A tyrosine, with its broad ring and polar tip, is the landmark of this site on the mycobacterial lipoprotein LpqH, a surface built from β-strands and their adjoining loops.

Target sequence: MHRLTGLWVVAALLGMTACSSGVPRAASPPRALAPGTIDVAINGQTVNTPRHAGCTRVGSYTAVAAGEGDSRLRAIANDAVGIKAVSVEITNVGGFTGSYLLNLQGDAEARVAGSTFQISGVANGYDTARPSFRATGDFRIQFAC

Starting minibinder, 63 residues: DDDDDFFFFFFPPDRRELELELDPDGNLNILNYTPPDDDDDDDDDLLFRAILGFIKRFEKRNQ

This is the structural model for those sequences.
């Protein structure tokens, strides 16, 4: 068994270049959270408020409400056919005020693991300190009911 | 063609700033939304309550 198949070695090396994966992973899957809690990140920054959330379930819809002081967060998801974000309203959270509204503005996706939801996407609105200037806000919201 | 816009479920009735539609497949569509003025503090959850109230009425009707 002498020298053989240099072509095959080259093909194997090309397969190893798959380690240069530029494939963007979506946001991390939801981690388990204590019931009645929420974690919010705006533009990649985890915020300290709100931390507590109340939930309401109606049929296949889950609605979450959180807020302290003049900061408010409201979201609705529907899991009738896979989980889908219906609305996200952000008021003065992480310095951002804006919304995602299904089929109207923004973009969002939702995931669920156990009893923990994650809703992430892009809202249209404004920096709360600059209400005359349109801006987008990236958001990631994790909550457990 | 507003007569062809089946606003089956549009709310609130005293405002034109928010129009909702539930299509025959049960998907919620927001046809129009104009945010209220910032100095109107009693309306700060208007959209959220309108969507949730609409969902509650739809679920009750179709149970």
């Amino acid at each position: 068994m002498h020298r053989l198949t240099g072509l095959w070695v080259v093909a194997a090396l090309l397969g190893m270049t798959a380690c240069s994966s530029g494939v963007p992973r979506a946001a991390s899957p939801p981690r388990a959270l204590a019931p009645g809690t929420i974690d919010v990140a705006i533009n990649g920054q985890t915020v300290n408020t709100p931390r507590h959330a109340g939930c309401t379930r109606v049929g296949s819809y889950t609605a979450v409400a959180a807020g302290e002081g003049d900061s408010r967060l409201r979201a609705i998801a529907n899991d009738a056919v896979g989980i889908k974000a219906v609305s996200v309203e952000i008021t003065n959270v992480g310095g951002f005020t804006g919304s995602y509204l299904l089929n109207l503005q923004g973009d969002a996706e939702a995931r669920v693991a156990g009893s923990t939801f994650q809703i992430s996407g892009v809202a249209n609105g404004y920096d709360t300190a600059r209400p005359s200037f349109r801006a987008t806000g990236d958001f990631r919201i994790q909550f457990a009911c | 063609d507003d007569d062809d816009d089946f606003f089956f479920f549009f709310f609130p009735p005293d405002r034109r700033e928010l129009e909702l539609e539930l299509d025959p497949d049960g998907n919620l569509n927001i046809l129009n939304y104009t945010p209220p003025d910032d100095d109107d503090d009693d309306d700060d959850d208007l959209l959220f309550r309108a969507i949730l109230g609409f969902i509650k009425r739809f679920e009750k009707r179709n149970q």

That tyrosine is the target's Tyr61. Every structure and outcome here is a computed prediction, with no binding measurement behind it. All changes are in the binder, and each candidate is built from and compared with the best design so far, which I call the template.

The first candidate is N29I+R49D+K56F+E59L, altering the third strand and the helix. The starting design has no reliable docking position, so the old residues have no assignable contacts. The set is predicted to impair binding. It cannot be placed reliably either, which leaves the decline unexplained, and the start remains the template.

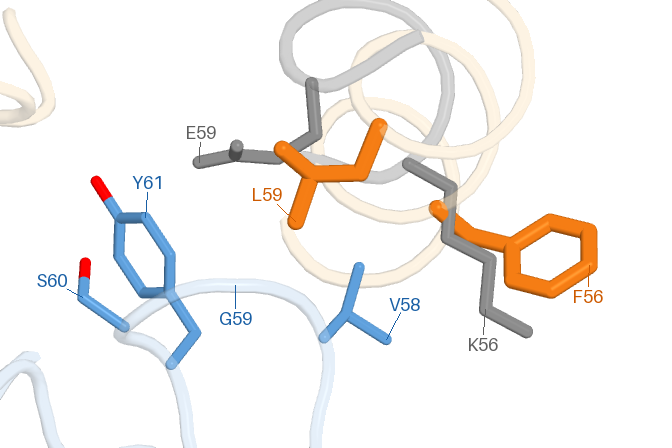
E59L and K56F near target Val58, Gly59 and Tyr61, with old side chains gray, new ones orange and target residues blue. Throughout, dashed lines are the polar contacts of just the one model drawn; a bond that most other predictions lack is treated as absent in the text.

R15G+D23K alters two second-strand residues, again with no known partners. This candidate is predicted to bind better and becomes the template. The binder now has a defined placement, yet neither Gly15 nor Lys23 keeps a steady hold on the target, so the effect may be indirect.

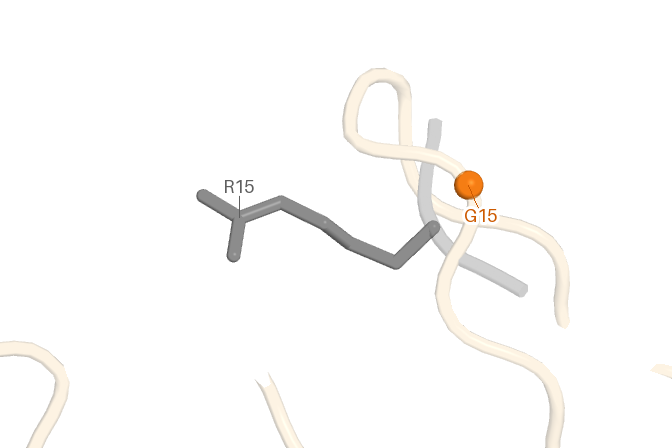
R15G, with no target residue close enough to draw.

D44E+L47Y changes the helix, where Asp44 forms a salt bridge with target Arg72 and Leu47 rests against target Glu89 and Leu101. The modelled interaction gets much weaker, and the pair is dropped. No dependable docking remains. Both replacements are larger, so crowding is a plausible cause.

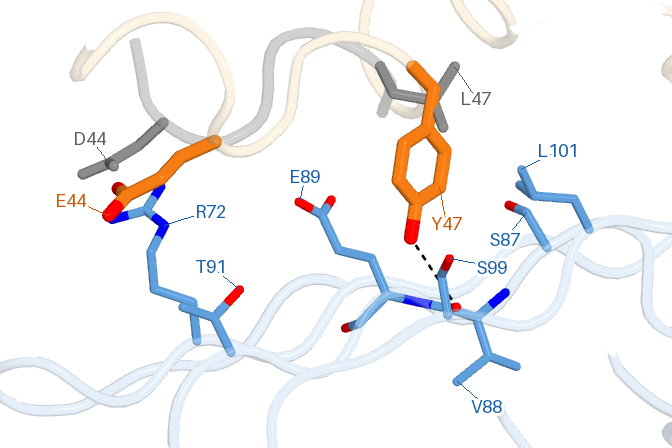
L47Y and D44E beside target Arg72, Glu89 and Leu101.

In D25N+Y33F+L52E, the first two positions only graze target Val81 and Leu104, respectively, while the binder's Leu52 sits on target Ala63 and Ile76. The combination is predicted to be strongly deleterious and is discarded. Its placement is uncertain. My main suspect is Glu52, since burying a carboxylate against nonpolar side chains costs it its hydration.

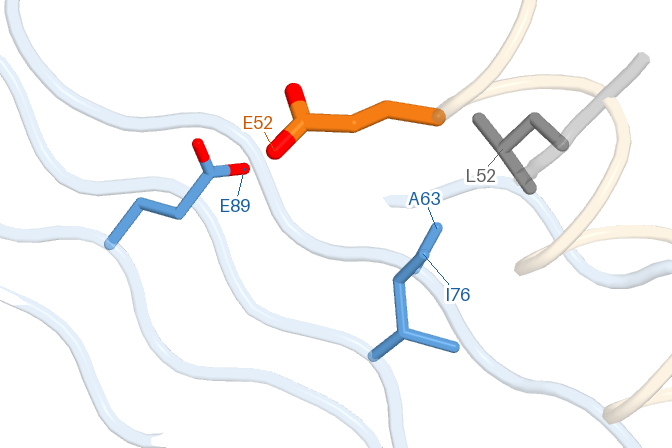
L52E, overlaid on the earlier pose, with target Ala63, Ile76 and Glu89.

Next is L22M+I30F+L52M. Leu22 brushes target Tyr61, Ile30 contacts target Leu101 and shares a backbone hydrogen bond with target Leu102, and Leu52 covers target Ala63 and Ile76. These changes are expected to enhance affinity and are carried forward. Phe30 adds packing against target Val86, Ser87, Leu102 and Leu104, Met52 also reaches target Val58, and Met22 stays marginal. Hydrogen bonds to target Asn78 and Tyr61 appear elsewhere, though binder positions 44 and 47 lose some packing. Broader nonpolar coverage probably accounts for the gain.

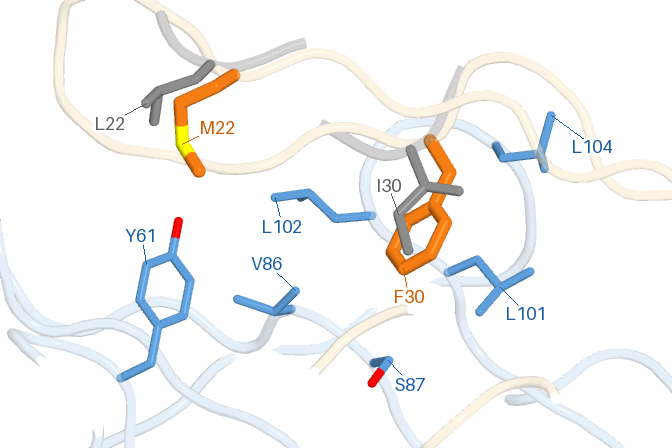
I30F and L22M with target Tyr61, Val86, Leu101 and Leu104.

N27E+N32Y replaces Asn27, which hydrogen-bonds to target Asn78 and leans on target Lys84, and Asn32, which skims target Leu104. The pair is predicted to be neutral, so the template stands. Glu27 forms a salt bridge with that lysine and Tyr32 remains peripheral, but the bond to target Asn78 and Phe30's backbone bond are lost. The gains and losses may cancel.

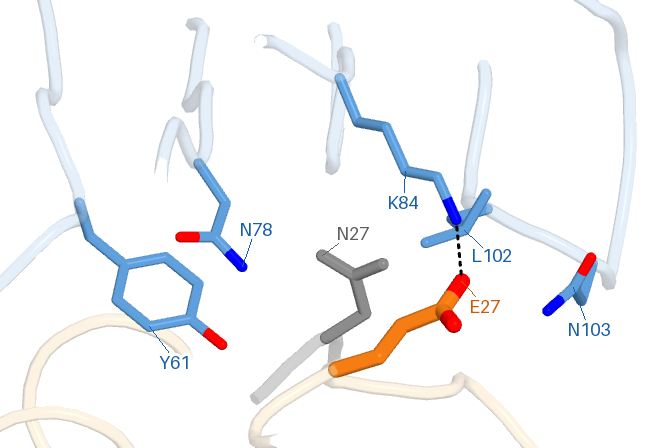
N27E next to target Asn78 and Lys84.

M22L+F30Y+L31N+I51F involves Phe30's broad patch, Ile51's contact with target Ile76, and the faint contacts of Met22 and Leu31 with target Tyr61 and Leu104. Predicted binding is far worse, and nothing is kept. No convincing complex forms. A buried hydroxyl at 30 or a bulky ring at 51 could be responsible, but their effects cannot be separated.

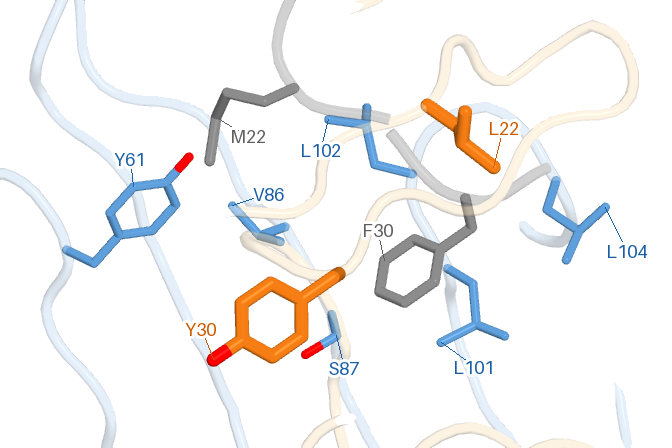
F30Y and M22L, overlaid on the earlier pose, near target Tyr61, Val86 and Leu101.

F30N+D45S changes the same phenylalanine along with Asp45, which pairs with target Arg72 and Arg74. This is expected to reduce affinity sharply, leaving the template as it is. The binder no longer settles in a clear position, probably because it gives up a hydrophobic anchor and two salt bridges at once.

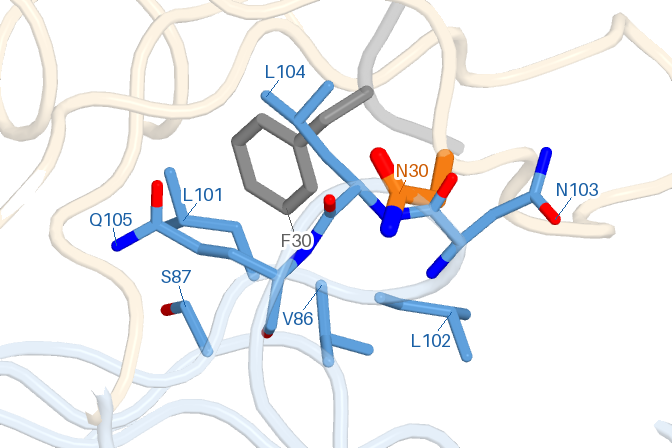
F30N, overlaid on the earlier pose, among target Val86, Leu101, Leu102 and Leu104.

N27E+F58W revisits Asn27, the partner of target Asn78 and Lys84, together with Phe58, a helix residue with no steady target contact. The pair is predicted to improve binding and joins the template. Glu27 again bridges to target Lys84, while Trp58 makes no lasting contact. N27E was neutral alongside N32Y, so the accompanying change seems to matter, though the contacts do not show why.

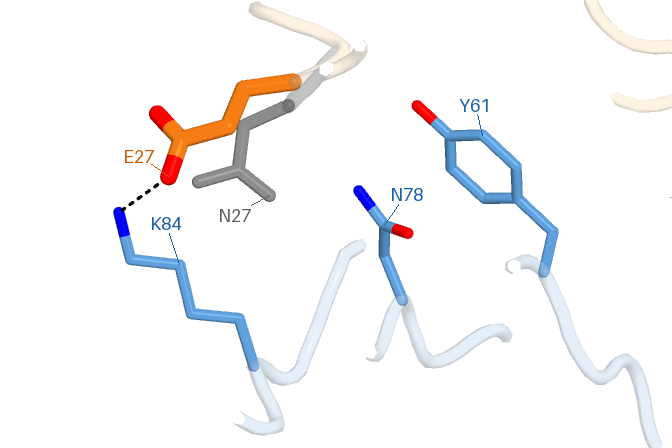
N27E with target Tyr61, Asn78 and Lys84.

E27M+F30N+L47V+F48S covers that salt bridge, the Phe30 patch, Leu47 against target Glu89, and Phe48, which lies on target Ala63, Arg74 and Ile76 and has a backbone hydrogen bond with target Glu89. The modelled interaction weakens greatly, and the candidate is set aside. It has no trustworthy placement. Trading two interface rings for small polar groups is the likeliest cause.

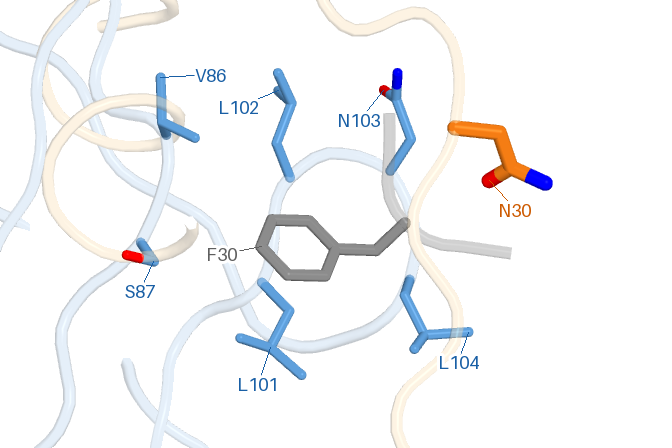
F30N, overlaid on the earlier pose, facing target Val86, Ser87 and Leu101.

F48A+I55F stays within the helix, changing Phe48 on its patch around target Ile76 and Ile55, which meets target Val58 and Tyr61. It is predicted to impair binding severely and is not adopted. The docking becomes unreliable. Alanine would leave a gap where the ring was, and phenylalanine may fit poorly at 55.

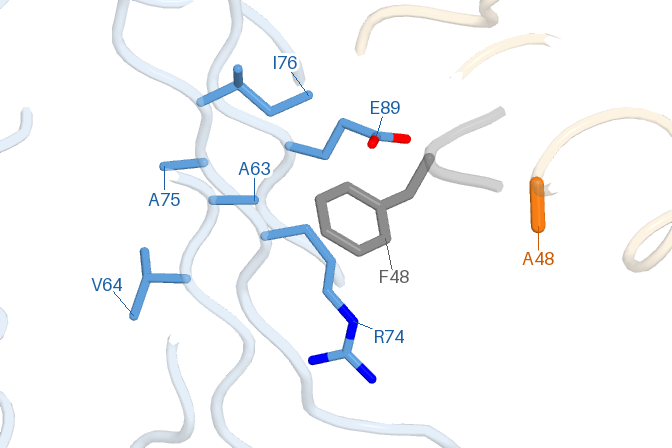
F48A, overlaid on the earlier pose, with target Ala63, Arg74, Ile76 and Glu89.

In F8H+D38A+D41A+D44L, the old residues do little at the interface: Asp44 by now only grazes target Arg72, and the others have no steady partner. The set is predicted to be beneficial and becomes the template. Ala38 nestles against target Tyr126 and Pro131, and Leu44 against target Glu89 and Gly98. Ala41 brushes target Thr97 and Tyr126, and His8 stays unengaged. The binder's Asp42 gains a salt bridge to target Arg72, while its Tyr33 and Ile55 reach target Gln105 and Ile76, at the cost of some contacts from binder positions 30, 45 and 48. Shedding idle carboxylates plausibly lets this very acidic stretch lie closer to the target.

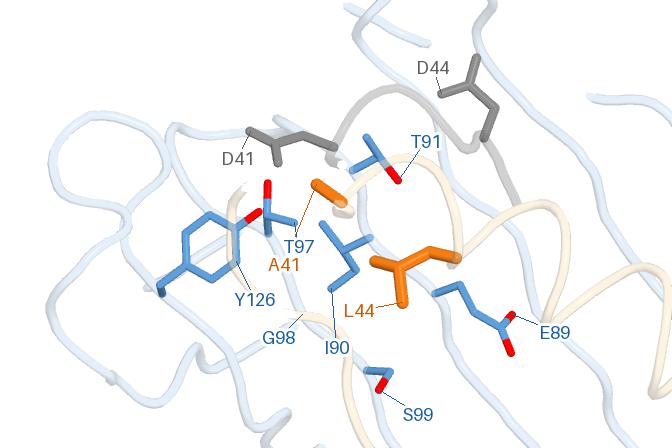
D44L and D41A near target Glu89, Gly98 and Tyr126, with the old binder overlaid on the new pose.

F7L+L47V takes Phe7, which has no regular target contact, and Leu47, which touches target Glu89. Predicted binding is essentially unchanged, and so the template stays. Val47 keeps the contact, although Ile55 slips off target Ile76. Position 47 apparently tolerates a smaller aliphatic side chain.

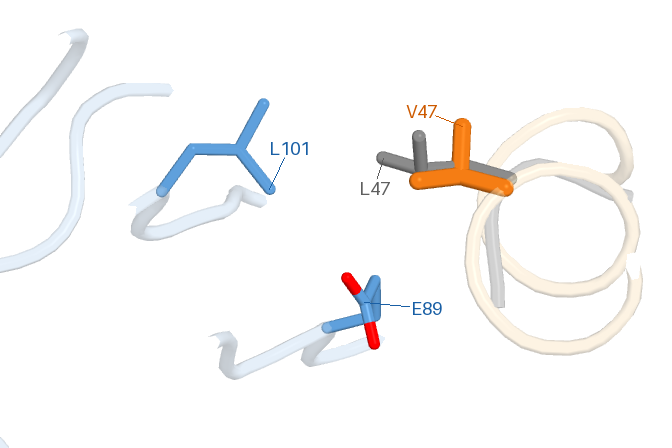
L47V beside target Glu89 and Leu101.

N29A+F30L+I51V+I55L changes Asn29, just touching target Asn103; Phe30, on its usual patch; Ile51, on target Ile76; and Ile55, on target Val58, Tyr61 and Ile76. The candidate is predicted to bind much worse and is rejected. Leu30 retains only target Leu101 and Leu104, Leu55 only target Tyr61, and Ala29 nothing, while Val51 keeps its partner. Other packing loosens too, despite new backbone hydrogen bonds to target Tyr126 and Arg72. Hydrophobicity alone seems insufficient without the matching shape.

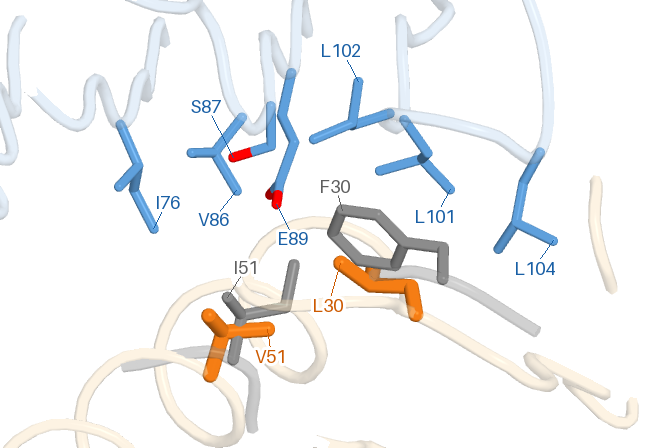
F30L and I51V with target Ile76, Val86, Leu101 and Leu104.

F30I+P35N+L44K+D45W alters Phe30 again, with Pro35 (lightly touching target Gln105 and Arg134), Leu44 (on target Glu89 and Gly98) and Asp45 (paired with target Arg72 and Arg74). A large drop in affinity is expected, so the template holds. Ile30 reaches only target Leu101, Asn35 disengages, and Lys44 makes just glancing contacts. Trp45 lies against target Arg74 but cannot form salt bridges. Lost packing and lost charge pairing probably both contribute.

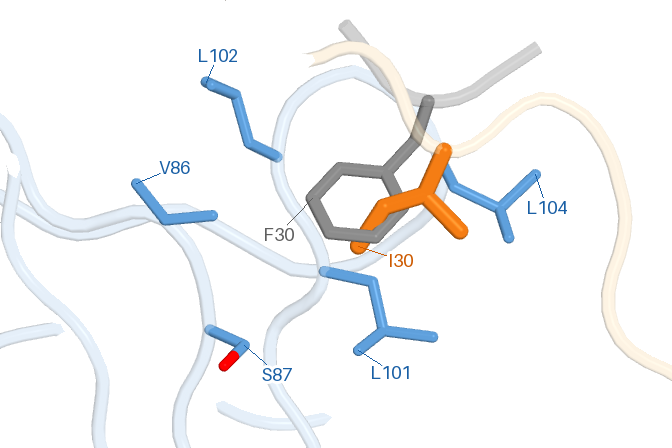
F30I against target Val86, Leu101, Leu102 and Leu104.

A38K+D45E replaces Ala38, on target Tyr126 and Pro131, and the arginine-paired Asp45. The modelled interaction is about as strong as before, and neither change is kept. Glu45 preserves both salt bridges, suggesting that charge matters more than length there. Lys38 only skims target Tyr126, a loss perhaps offset by a new backbone hydrogen bond from the binder's Ala41 to target Arg72.

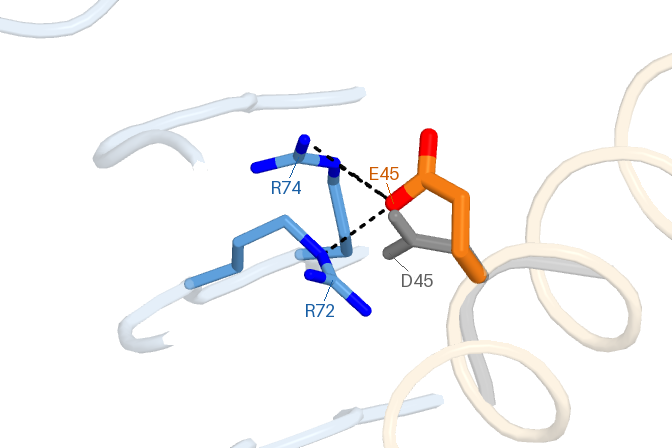
D45E with target Arg72 and Arg74.

D25N+I55P changes loop residue Asp25, at the fringe of target Ala80 and Val81, and Ile55, which spans target Val58, Tyr61 and Ile76. The pair is predicted to be highly deleterious and is left behind. No reliable complex remains. Proline lacks the amide hydrogen that a helix needs, so it likely distorts the helix as well as its packing.

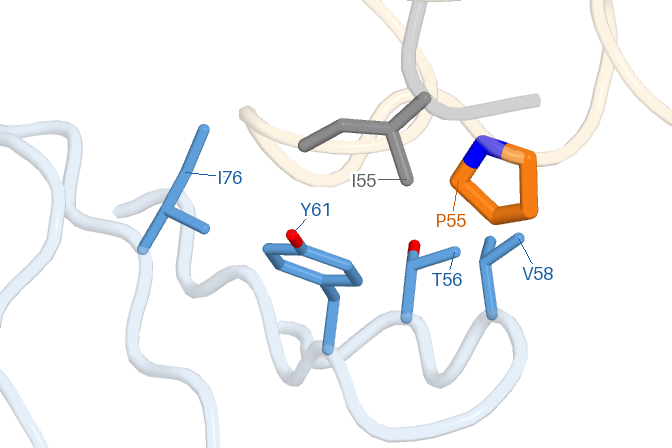
I55P, overlaid on the earlier pose, near target Val58, Tyr61 and Ile76.

The best design overall is the template established by F8H+D38A+D41A+D44L, which also carries R15G+D23K, L22M+I30F+L52M and N27E+F58W. It is predicted to bind far better than the start, with a confidently modelled interface.

Final sequence: DDDDDFFHFFFPPDGRELELEMKPDGELNFLNYTPPDADDADDLDLLFRAIMGFIKRWEKRNQ

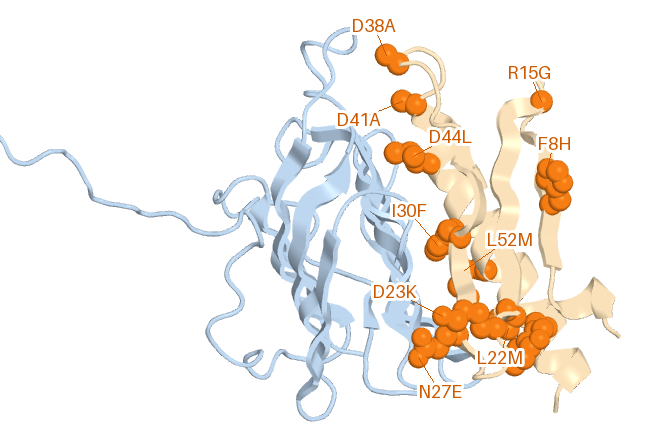
The final complex, with the target pale blue, the binder pale orange and side chains that differ from the start as orange spheres.

Because the changes came in groups, preferences at single positions are inferences. On the binder's third strand, the predictions favor phenylalanine at 30, covering target Val86, Leu101, Leu102 and Leu104. Nearby, the binder's Glu27 pairs with target Lys84, and its Gly26 and Leu28 make backbone hydrogen bonds to target Tyr61.

On the helix, they favor a nonpolar face of Phe48, Ile51, Met52 and Ile55 over target Val58, Tyr61, Ala63 and Ile76, supported by leucine at 44 and leucine or valine at 47. A small alanine suits loop position 38. Acidic residues are favored where they have partners: Asp42 and either aspartate or glutamate at 45 serve the target's Arg72 and Arg74 pair.

The predictions argue against smaller or more polar residues at binder positions 30 and 48, a charge at 52, proline in the helix, loss of the acid at 45, and surplus aspartates around the start of the helix. Larger rings at 47, 51 and 55 also appear only in candidates predicted to bind much worse.